Mutating an antibody Fv against a bacterial response regulator

The target is a response regulator transcription factor from the Terrabacteria group, possibly a single domain of it: MSQKPDSEQGGRLDRLTSREREILECIVGGQSNKEIAATLLISEKTVKNHVSNILRKLELADRTQAAIYALKRGVAGRRLNE

The starting Fv, with VH and VL each numbered sequentially: VH: EVQLVQSGAEVKKPGASVKVSCKASGYNIKRHIMYWVRQAPGQGLEWIGEIFLLYDLINFNEKFKSRATLTVDTSTSTAYLELSSLRSEDTAVYYCARFLLNTYWGQGTLVTVSS VL: DIQMTQSPSSLSASVGDRVTITCKASQNVYFWLAWFQQKPGKAPKGLIRSTDILQSGVPSRFSGSGSGTDFTLTISSLQPEDFATYYCQQFGRVPITFGQGTKVEIK

The two are predicted to dock like this:
Amino acid sequence: MSQKPDSEQGGRLDRLTSREREILECIVGGQSNKEIAATLLISEKTVKNHVSNILRKLELADRTQAAIYALKRGVAGRRLNE
Amino acid sequence: EVQLVQSGAEVKKPGASVKVSCKASGYNIKRHIMYWVRQAPGQGLEWIGEIFLLYDLINFNEKFKSRATLTVDTSTSTAYLELSSLRSEDTAVYYCARFLLNTYWGQGTLVTVSS
Amino acid sequence: DIQMTQSPSSLSASVGDRVTITCKASQNVYFWLAWFQQKPGKAPKGLIRSTDILQSGVPSRFSGSGSGTDFTLTISSLQPEDFATYYCQQFGRVPITFGQGTKVEIK
């Protein structure tokens, strides 16, 4: 299955709220839900709900995929850890 | 408290190399993007490149790719920019910056290239 | 490369004024836009990330808005410490690029 073009991937990023964008940055930094909750001063349950929404909106299976998706930023993402 | 402390000012001749250090404290240097940015006298900001150890990511501005090297020594929490084949137009203040989440900047390192 | 163009290049304003600075990207950068403040002889200081997320410790009189290619930094009531140069920066595509800066001066 070929990866969608960057413009289409970027369009999915537009679906994120400001809070979801903050959580996505924490995910890129490798934070656990507990760490994210502490960083943003919200409950772990709220974090879990936001993570689920992010994955759903980005059409991705897990947090690692979300982190890679966010890091690609229109570059050849295959230059990340192979 | 997050701090980025850079090495001192350097004076170099054309053709030489310079290696600027950036010691990070107050966070895990592996878990955030480190940018390198420069500012020539009286000019705006120019991105040199970035390094993000968590994902083994290194990206460069193509302008610098052939002359710049980015490394991190995790044992000392210190990032390095090395720029070779220096020219007078490389005279600038060089900054490291932690970008992901809140942004923090080093104090800057003046590199002067003159004959 | 994505060119970032700020308007105006400079402006004069009085304490208490509402100040608006715009930043236009040559291509869509979605919400991946940041704003920085820099005073002479000092390192830049982060103000806004991801279009509208205020950085920690930044006064609430600063706000960001926009999307895609058109972005705005607003200072709702200018204070004496706000006289500085302001830069936008896109981080949606490599290479990361900055606007040319907007100098805010006292009238």
């Amino acid at each position: 299955m070929s990866q969608k073009p960057d413009s289409e991937q970027g369009g999915r990023l537009d679906r994120l709220t400001s809070r979801e964008r903050e959580i996505l940055e924490c995910i890129v930094g490798g934070q656990s839900n507990k760490e994210i909750a502490a960083t943003l001063l919200i409950s772990e349950k709220t974090v879990k709900n936001h993570v689920s929404n992010i994955l759903r909106k980005l059409e991705l299976a897990d947090r690692t995929q979300a982190a890679i998706y966010a890091l690609k930023r229109g570059v050849a993402g295959r230059r990340l850890n192979e | 408290e997050v701090q980025l402390v850079q090495s001192g000012a350097e004076v170099k001749k054309p053709g030489a190399s310079v290696k600027v250090s950036c010691k990070a404290s107050g966070y895990n240097i592996k878990r955030h993007i480190m940018y390198w940015v420069r500012q020539a006298p009286g000019q705006g900001l120019e991105w040199i490149g970035e390094i993000f150890l968590l994902y083994d990511l290194i990206n460069f501005n193509e302008k610098f790719k052939s002359r710049a090297t980015l490394t991190v020594d995790t044992s000392t929490s210190t990032a390095y920019l090395e720029l070779s084949s220096l020219r007078s137009e490389d005279t600038a203040v060089y900054y490291c910056a932690r970008f992901l989440l809140n942004t923090y900047w080093g104090q800057g390192t003046l590199v002067t290239v003159s004959s | 490369d994505i060119q970032m163009t700020q308007s105006p290049s400079s402006l004069s304003a009085s304490v208490g004024d509402r100040v608006t600075i715009t930043c236009k990207a040559s291509q869509n950068v979605y919400f991946w836009l940041a704003w920085f403040q820099q005073k002479p002889g000092k390192a830049p200081k982060g103000l806004i990330r991801s279009t509208d997320i205020l950085q920690s410790g930044v006064p609430s009189r600063f706000s960001g808005s926009g999307s895609g290619t058109d972005f705005t930094l607003t200072i709702s009531s200018l204070q004496p410490e706000d006289f500085a140069t302001y830069y936008c920066q896109q981080f949606g595509r490599v290479p990361i690029t900055f606007g040319q800066g907007t100098k805010v001066e006292i009238k």

Nothing here has been measured in the laboratory; all structures and all changes in binding are a model's predictions.

Step 1 applies VH I33V + D56K to the starting design, which serves as the current lead. Neither original residue, in CDR-H1 and CDR-H2 respectively, has a stable contact with the target. The variant is expected to be a weaker binder. V33 only grazes target V28, and K56 grazes target R78. Placing a positive charge near an arginine may be unfavorable, but the two mutations cannot be judged separately.

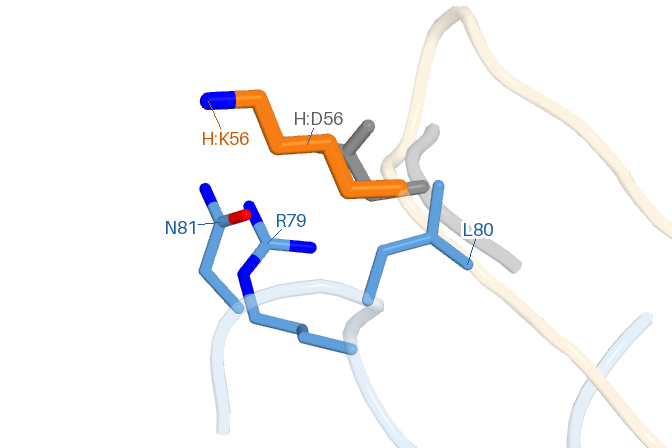
VH D56K near target R79, L80 and N81, with the old binder overlaid on the new pose; old side chains are gray, new ones orange and target residues blue. The close-ups each come from a single predicted structure, whose polar contacts are dashed; the discussion ignores those that don't recur across predictions.

Step 2 combines VH E50M + Y55V with VL D52Y. E50 has no stable contact, while Y55 lies against target V28 and L71 and hydrogen-bonds to the V28 backbone. D52, in CDR-L2, hydrogen-bonds to target S18 and forms a salt bridge with R21. A much weaker binder is predicted, and the model finds no reliable placement for it. Losing polar anchors on both chains is a plausible cause.

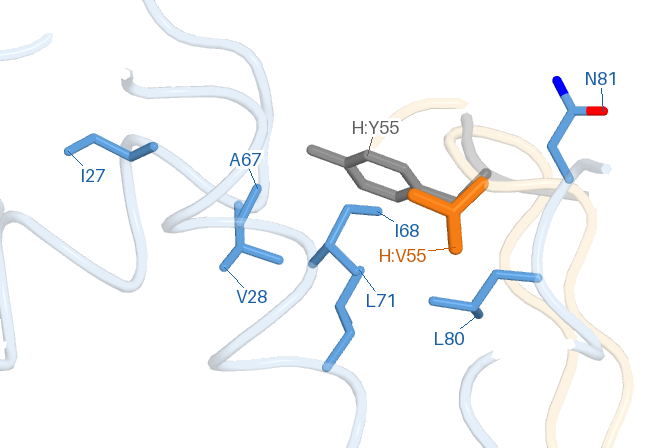
VH Y55V overlaid on the earlier pose, near target V28, A67 and L71.

Step 3 tests VH Y55F alone, keeping the ring that meets target V28 and L71 but removing the hydroxyl. This too is expected to be a far weaker binder, with no dependable pose. Since so little else changes, the hydrogen bond to the V28 backbone probably matters greatly. Even a conservative swap can remove the atom that positions a loop.

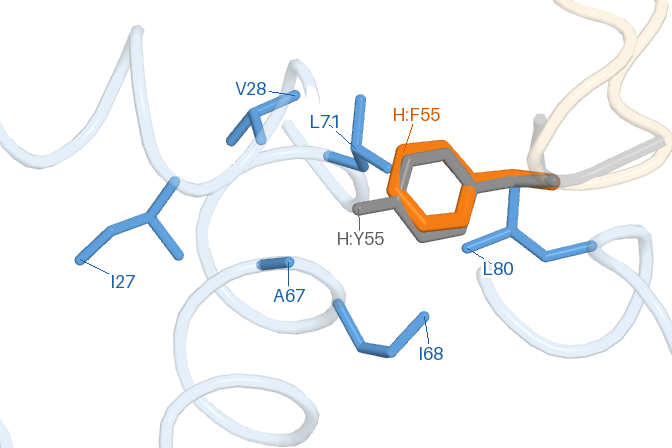
VH Y55F overlaid on the earlier pose, beside target I27, V28 and L71.

Step 4 is VL F31L, in CDR-L1, where the phenylalanine rests against target L13, D14 and R21. Predicted binding is about the same, and the current lead stays. Leucine keeps only the contact with R21, which suggests that the ring's wider reach is dispensable.

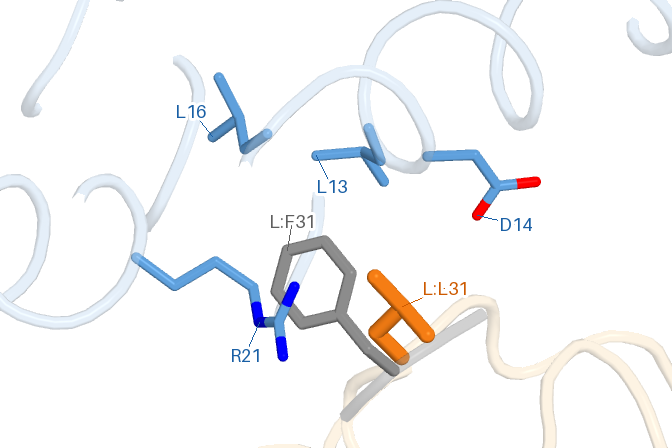
VL F31L with target L13, D14, L16 and R21.

Step 5 makes VH L100K in CDR-H3. The leucine sits against target E25 and V28. The model expects a much weaker binder and cannot settle on a pose. Lysine might seem a natural partner for E25, but this site probably needs a nonpolar group to cover V28 and the glutamate's carbon stem, and burying a charge is costly.

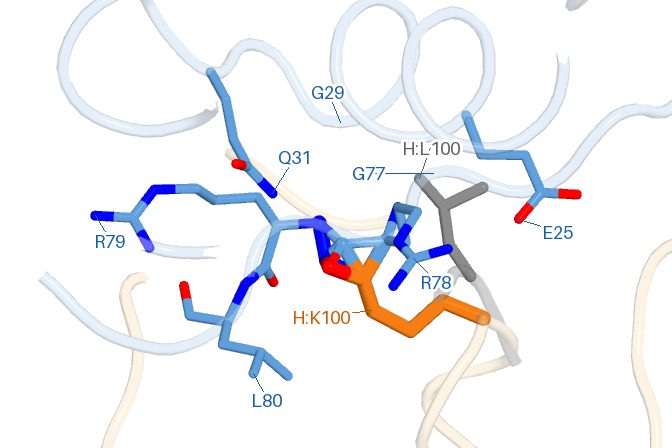
VH L100K with target E25, G29, Q31 and R78.

Step 6 returns to the ring that touches target L13, D14 and R21, this time with VL F31I. The result is expected to be a weaker binder. Isoleucine touches only R21, just as leucine does, so contacts do not explain their difference. Branching closer to the backbone may suit this loop less well.

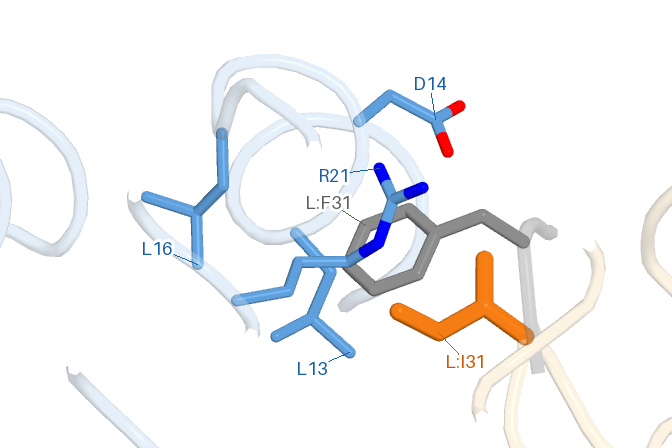
VL F31I with target L13, D14, L16 and R21.

Step 7 joins VH R31I + L54Y with VL Y30T. R31 forms a salt bridge with target E35 and hydrogen-bonds to the backbone of G29 and G30; L54 touches target G29, and Y30 touches G10. A far weaker binder is predicted, without a trustworthy pose. Isoleucine cannot replace arginine's polar bonds, and tyrosine may crowd G29, though no mutation can be singled out.

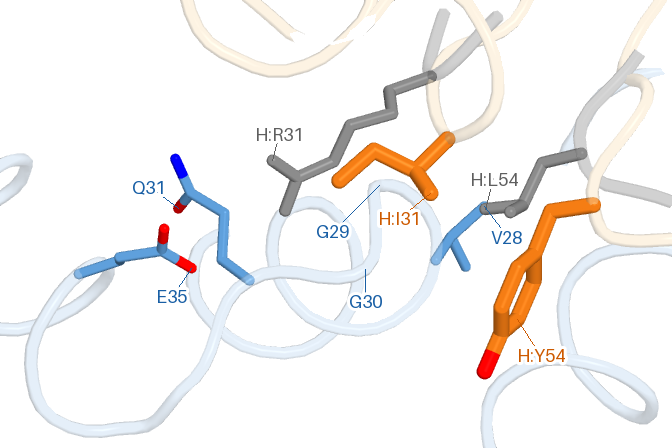
VH R31I + L54Y near target G29, G30 and E35.

Step 8 changes two CDR-H2 rings, VH F52I + Y55T. Both contact target V28 and L71, and Y55 also bonds to the V28 backbone. This pair is expected to make a weaker binder. I52 now lies against target R78, while T55 merely brushes L71 and L80, so the smaller residues seem to leave the hydrophobic patch poorly covered. The contacts do not explain why the setback is milder than with Y55F alone.

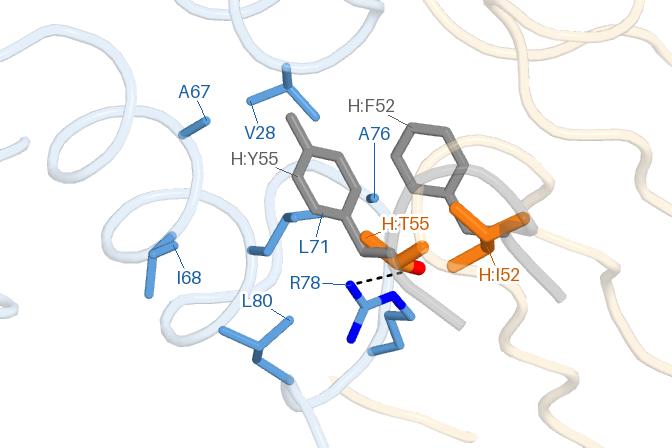
VH F52I + Y55T among target V28, L71, R78 and L80.

Step 9 isolates VL D52F, replacing the aspartate that bonds to target S18 and R21. The prediction is a much weaker binder, with no convincing placement. Phenylalanine offers neither a negative charge nor a hydrogen-bond acceptor, so this patch probably wants a small acidic partner. The same loss could have contributed in step 2.

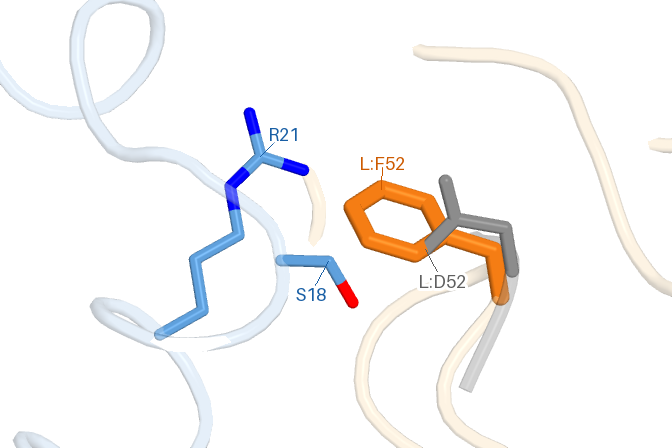
VL D52F beside target S18 and R21.

Step 10 brings together VH Y55F + D56N and VL F31I. Y55 holds target V28 and L71, D56 has no stable contact, and F31 meets target L13, D14 and R21. The combination is expected to be a far weaker binder, and its pose is uncertain. Y55F and F31I are each unfavorable alone, so little can be learned about D56N.

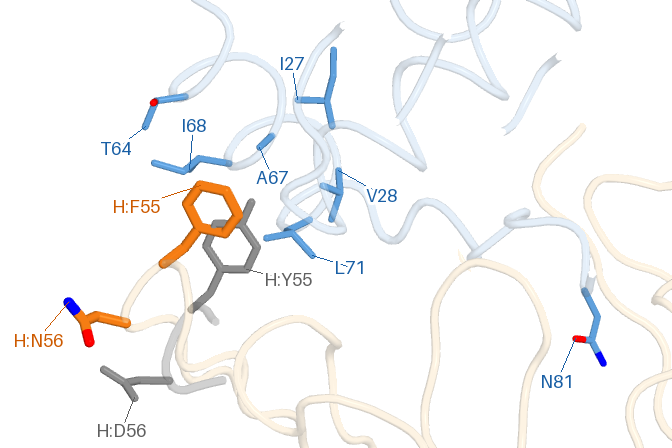
VH Y55F + D56N near target V28, T64, L71 and N81.

Step 11 tries VH L100A with VL Y30R + F91M. L100 covers target E25 and V28, Y30 touches G10, and F91, in CDR-L3, grazes target R73. A much weaker binder is expected, and no reliable complex emerges. Shrinking L100 would uncover V28, an explanation consistent with step 5, but the VL mutations may also contribute.

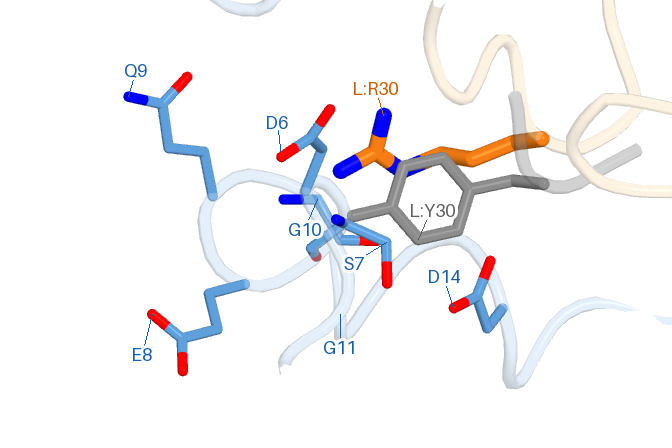
VL Y30R near target D6, E8, G10 and D14.

Step 12 introduces VH Y55N + L57S with VL Y30L. Y55 anchors at target V28 and L71, L57 brushes L80, and Y30 meets G10. The model predicts a far weaker binder that it cannot place with confidence. Asparagine can form hydrogen bonds but probably lacks tyrosine's reach and nonpolar surface; the other mutations remain possible culprits.

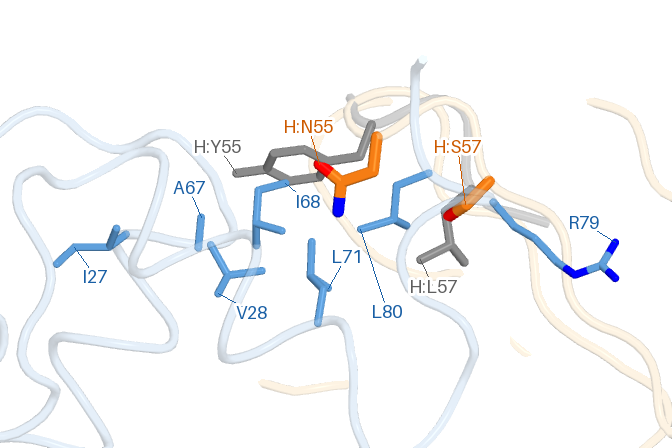
VH Y55N + L57S overlaid on the earlier pose, near target V28, L71 and L80.

Step 13 makes VH F99W, at a CDR-H3 position with no stable target contact. The variant is expected to be a stronger binder and becomes the current lead. W99 reaches target R73, where its larger ring system may offer a favorable surface for the arginine. The gain comes even though VL F31 loses target D14 and VL W32 loses its firm contact with L13.

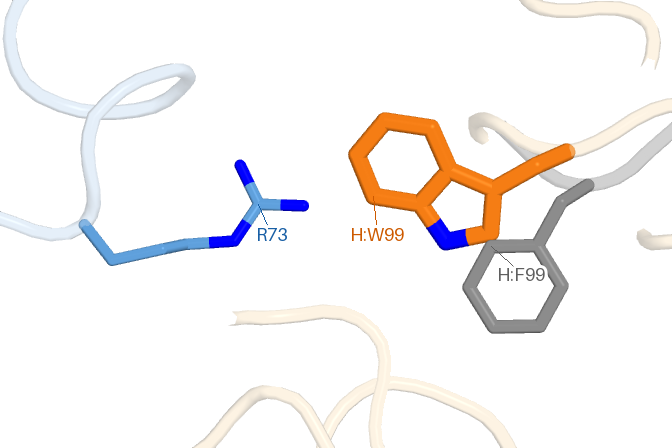
VH F99W beside target R73.

Step 14 adds VH L101R and VL F31E + W32D to this lead. L101 lies against target E25 and C26, F31 against L13, L16 and R21, and W32 lightly touches L13, A70 and R73. A much weaker binder is predicted, in a different pose. R101 hydrogen-bonds to the backbone of target G74, E31 to that of G11, and D32 forms salt bridges with target R12 and R73. These polar bonds apparently fail to repay the lost hydrophobic packing.

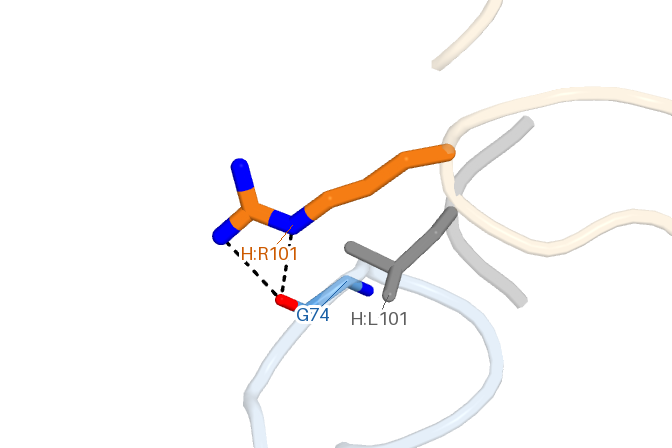
VH L101R near target G74, with the old binder overlaid on the new pose.

Step 15 pairs VH I33F with VL R93K. In the current lead, I33 just reaches target L71 and R93 just reaches V75. This is expected to be a stronger binder, and both mutations are carried forward. F33 settles against L71, while K93 only brushes target R73 and R78. Fuller coverage of the leucine is a plausible reason, although neither mutation is tested alone.

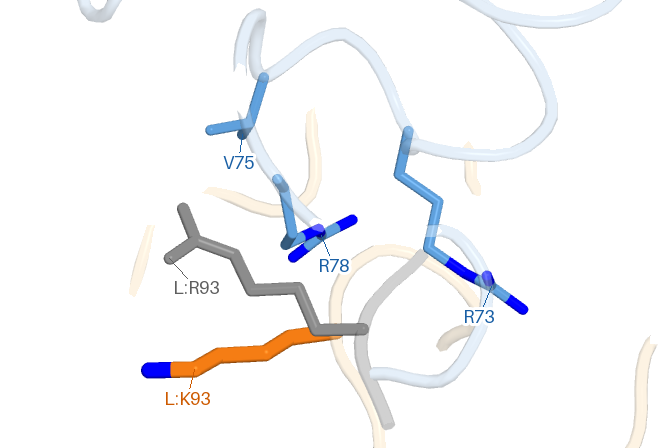
VL R93K near target R73, V75 and R78.

Step 16 combines VH H32F + T103I with VL F91L. Neither VH residue has a stable contact, and F91 hydrogen-bonds to target R73 through its own backbone. The model again expects a stronger binder, and all three join the current lead. L91 keeps the backbone bond, while F32 and I103 still make no lasting contact. Elsewhere, VH L101 gains target E22, VL K93 closes on R73, and VL W32 trades R73 for E25. The benefit may be indirect, through reshaping of the loops, and cannot be assigned to one mutation.

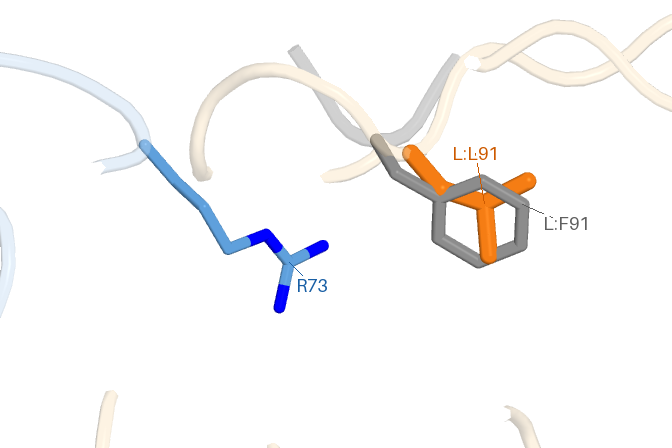
VL F91L beside target R73.

Step 17 is VH N102D, at a CDR-H3 residue without a stable target contact. The variant is expected to bind about as well and is not kept. D102 makes no lasting contact either, yet the pose shifts. VH E50 moves its salt bridge from target R73 to R78, which VH F33 also meets, while VL L91 and K93 lose R73. These gains and losses may roughly cancel.

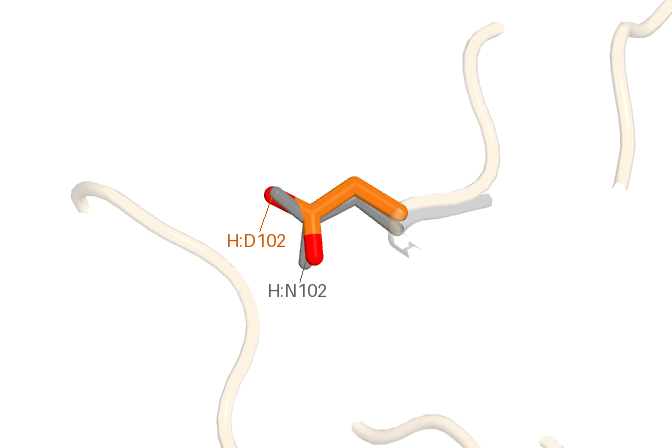
VH N102D, with no target residue close enough to be drawn.

Step 18 tests VL K93Y, where the lysine lies against target R73 and G74. Expected binding is essentially unchanged, so the current lead stays. Tyrosine keeps G74 but gives up R73, suggesting that this position tolerates quite different side chains.

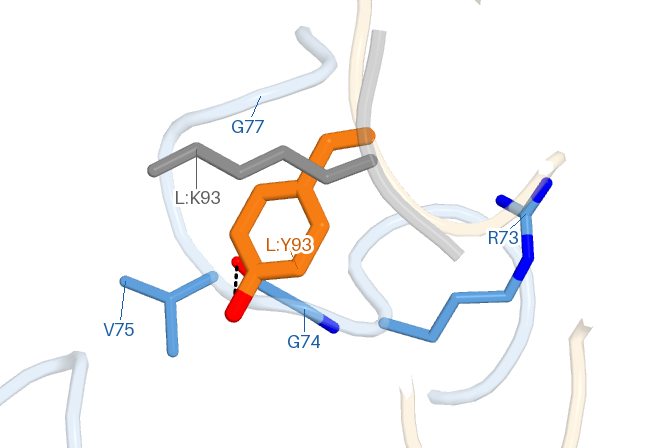
VL K93Y near target R73, G74, V75 and G77.

The best design overall comes from step 16 and carries VH H32F + I33F + F99W + T103I and VL F91L + R93K. It is expected to be a much stronger binder than the start, with a confidently modelled interface.

Its sequence is: VH: EVQLVQSGAEVKKPGASVKVSCKASGYNIKRFFMYWVRQAPGQGLEWIGEIFLLYDLINFNEKFKSRATLTVDTSTSTAYLELSSLRSEDTAVYYCARWLLNIYWGQGTLVTVSS VL: DIQMTQSPSSLSASVGDRVTITCKASQNVYFWLAWFQQKPGKAPKGLIRSTDILQSGVPSRFSGSGSGTDFTLTISSLQPEDFATYYCQQLGKVPITFGQGTKVEIK

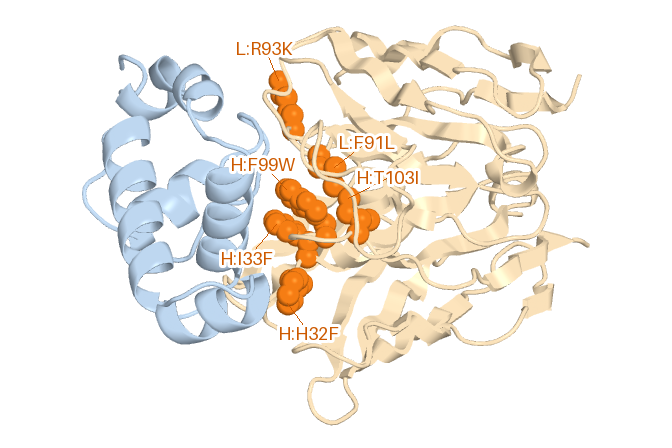
The final complex, with the target pale blue, the binder pale orange and side chains that differ from the start as orange spheres.

For this target, the predictions favor a hydrophobic center with precise polar anchors around it. The helical patch at target V28 and L71 is covered by the rings of VH F33, F52 and Y55, with Y55 also bonding to the V28 backbone. Nonpolar VH L100 and L101 cover the neighboring surface around target E25. An acid at VL 52 suits target R21, and tryptophan at VH 99 suits target R73, which also pairs with VH E50 and the backbones of VL L91 and V94. VH R31 retains its salt bridge to target E35, though its value is never isolated.

The predictions argue against replacing VH Y55, even with phenylalanine, putting a ring at VL 52, or trading central hydrophobic residues for charges. VL 31 accepts phenylalanine or leucine more readily than isoleucine, and VL 93 accepts lysine or tyrosine. The favored route is to preserve the anchors and vary nearby positions whose side chains make little contact, as with the larger rings at VH 33 and 99.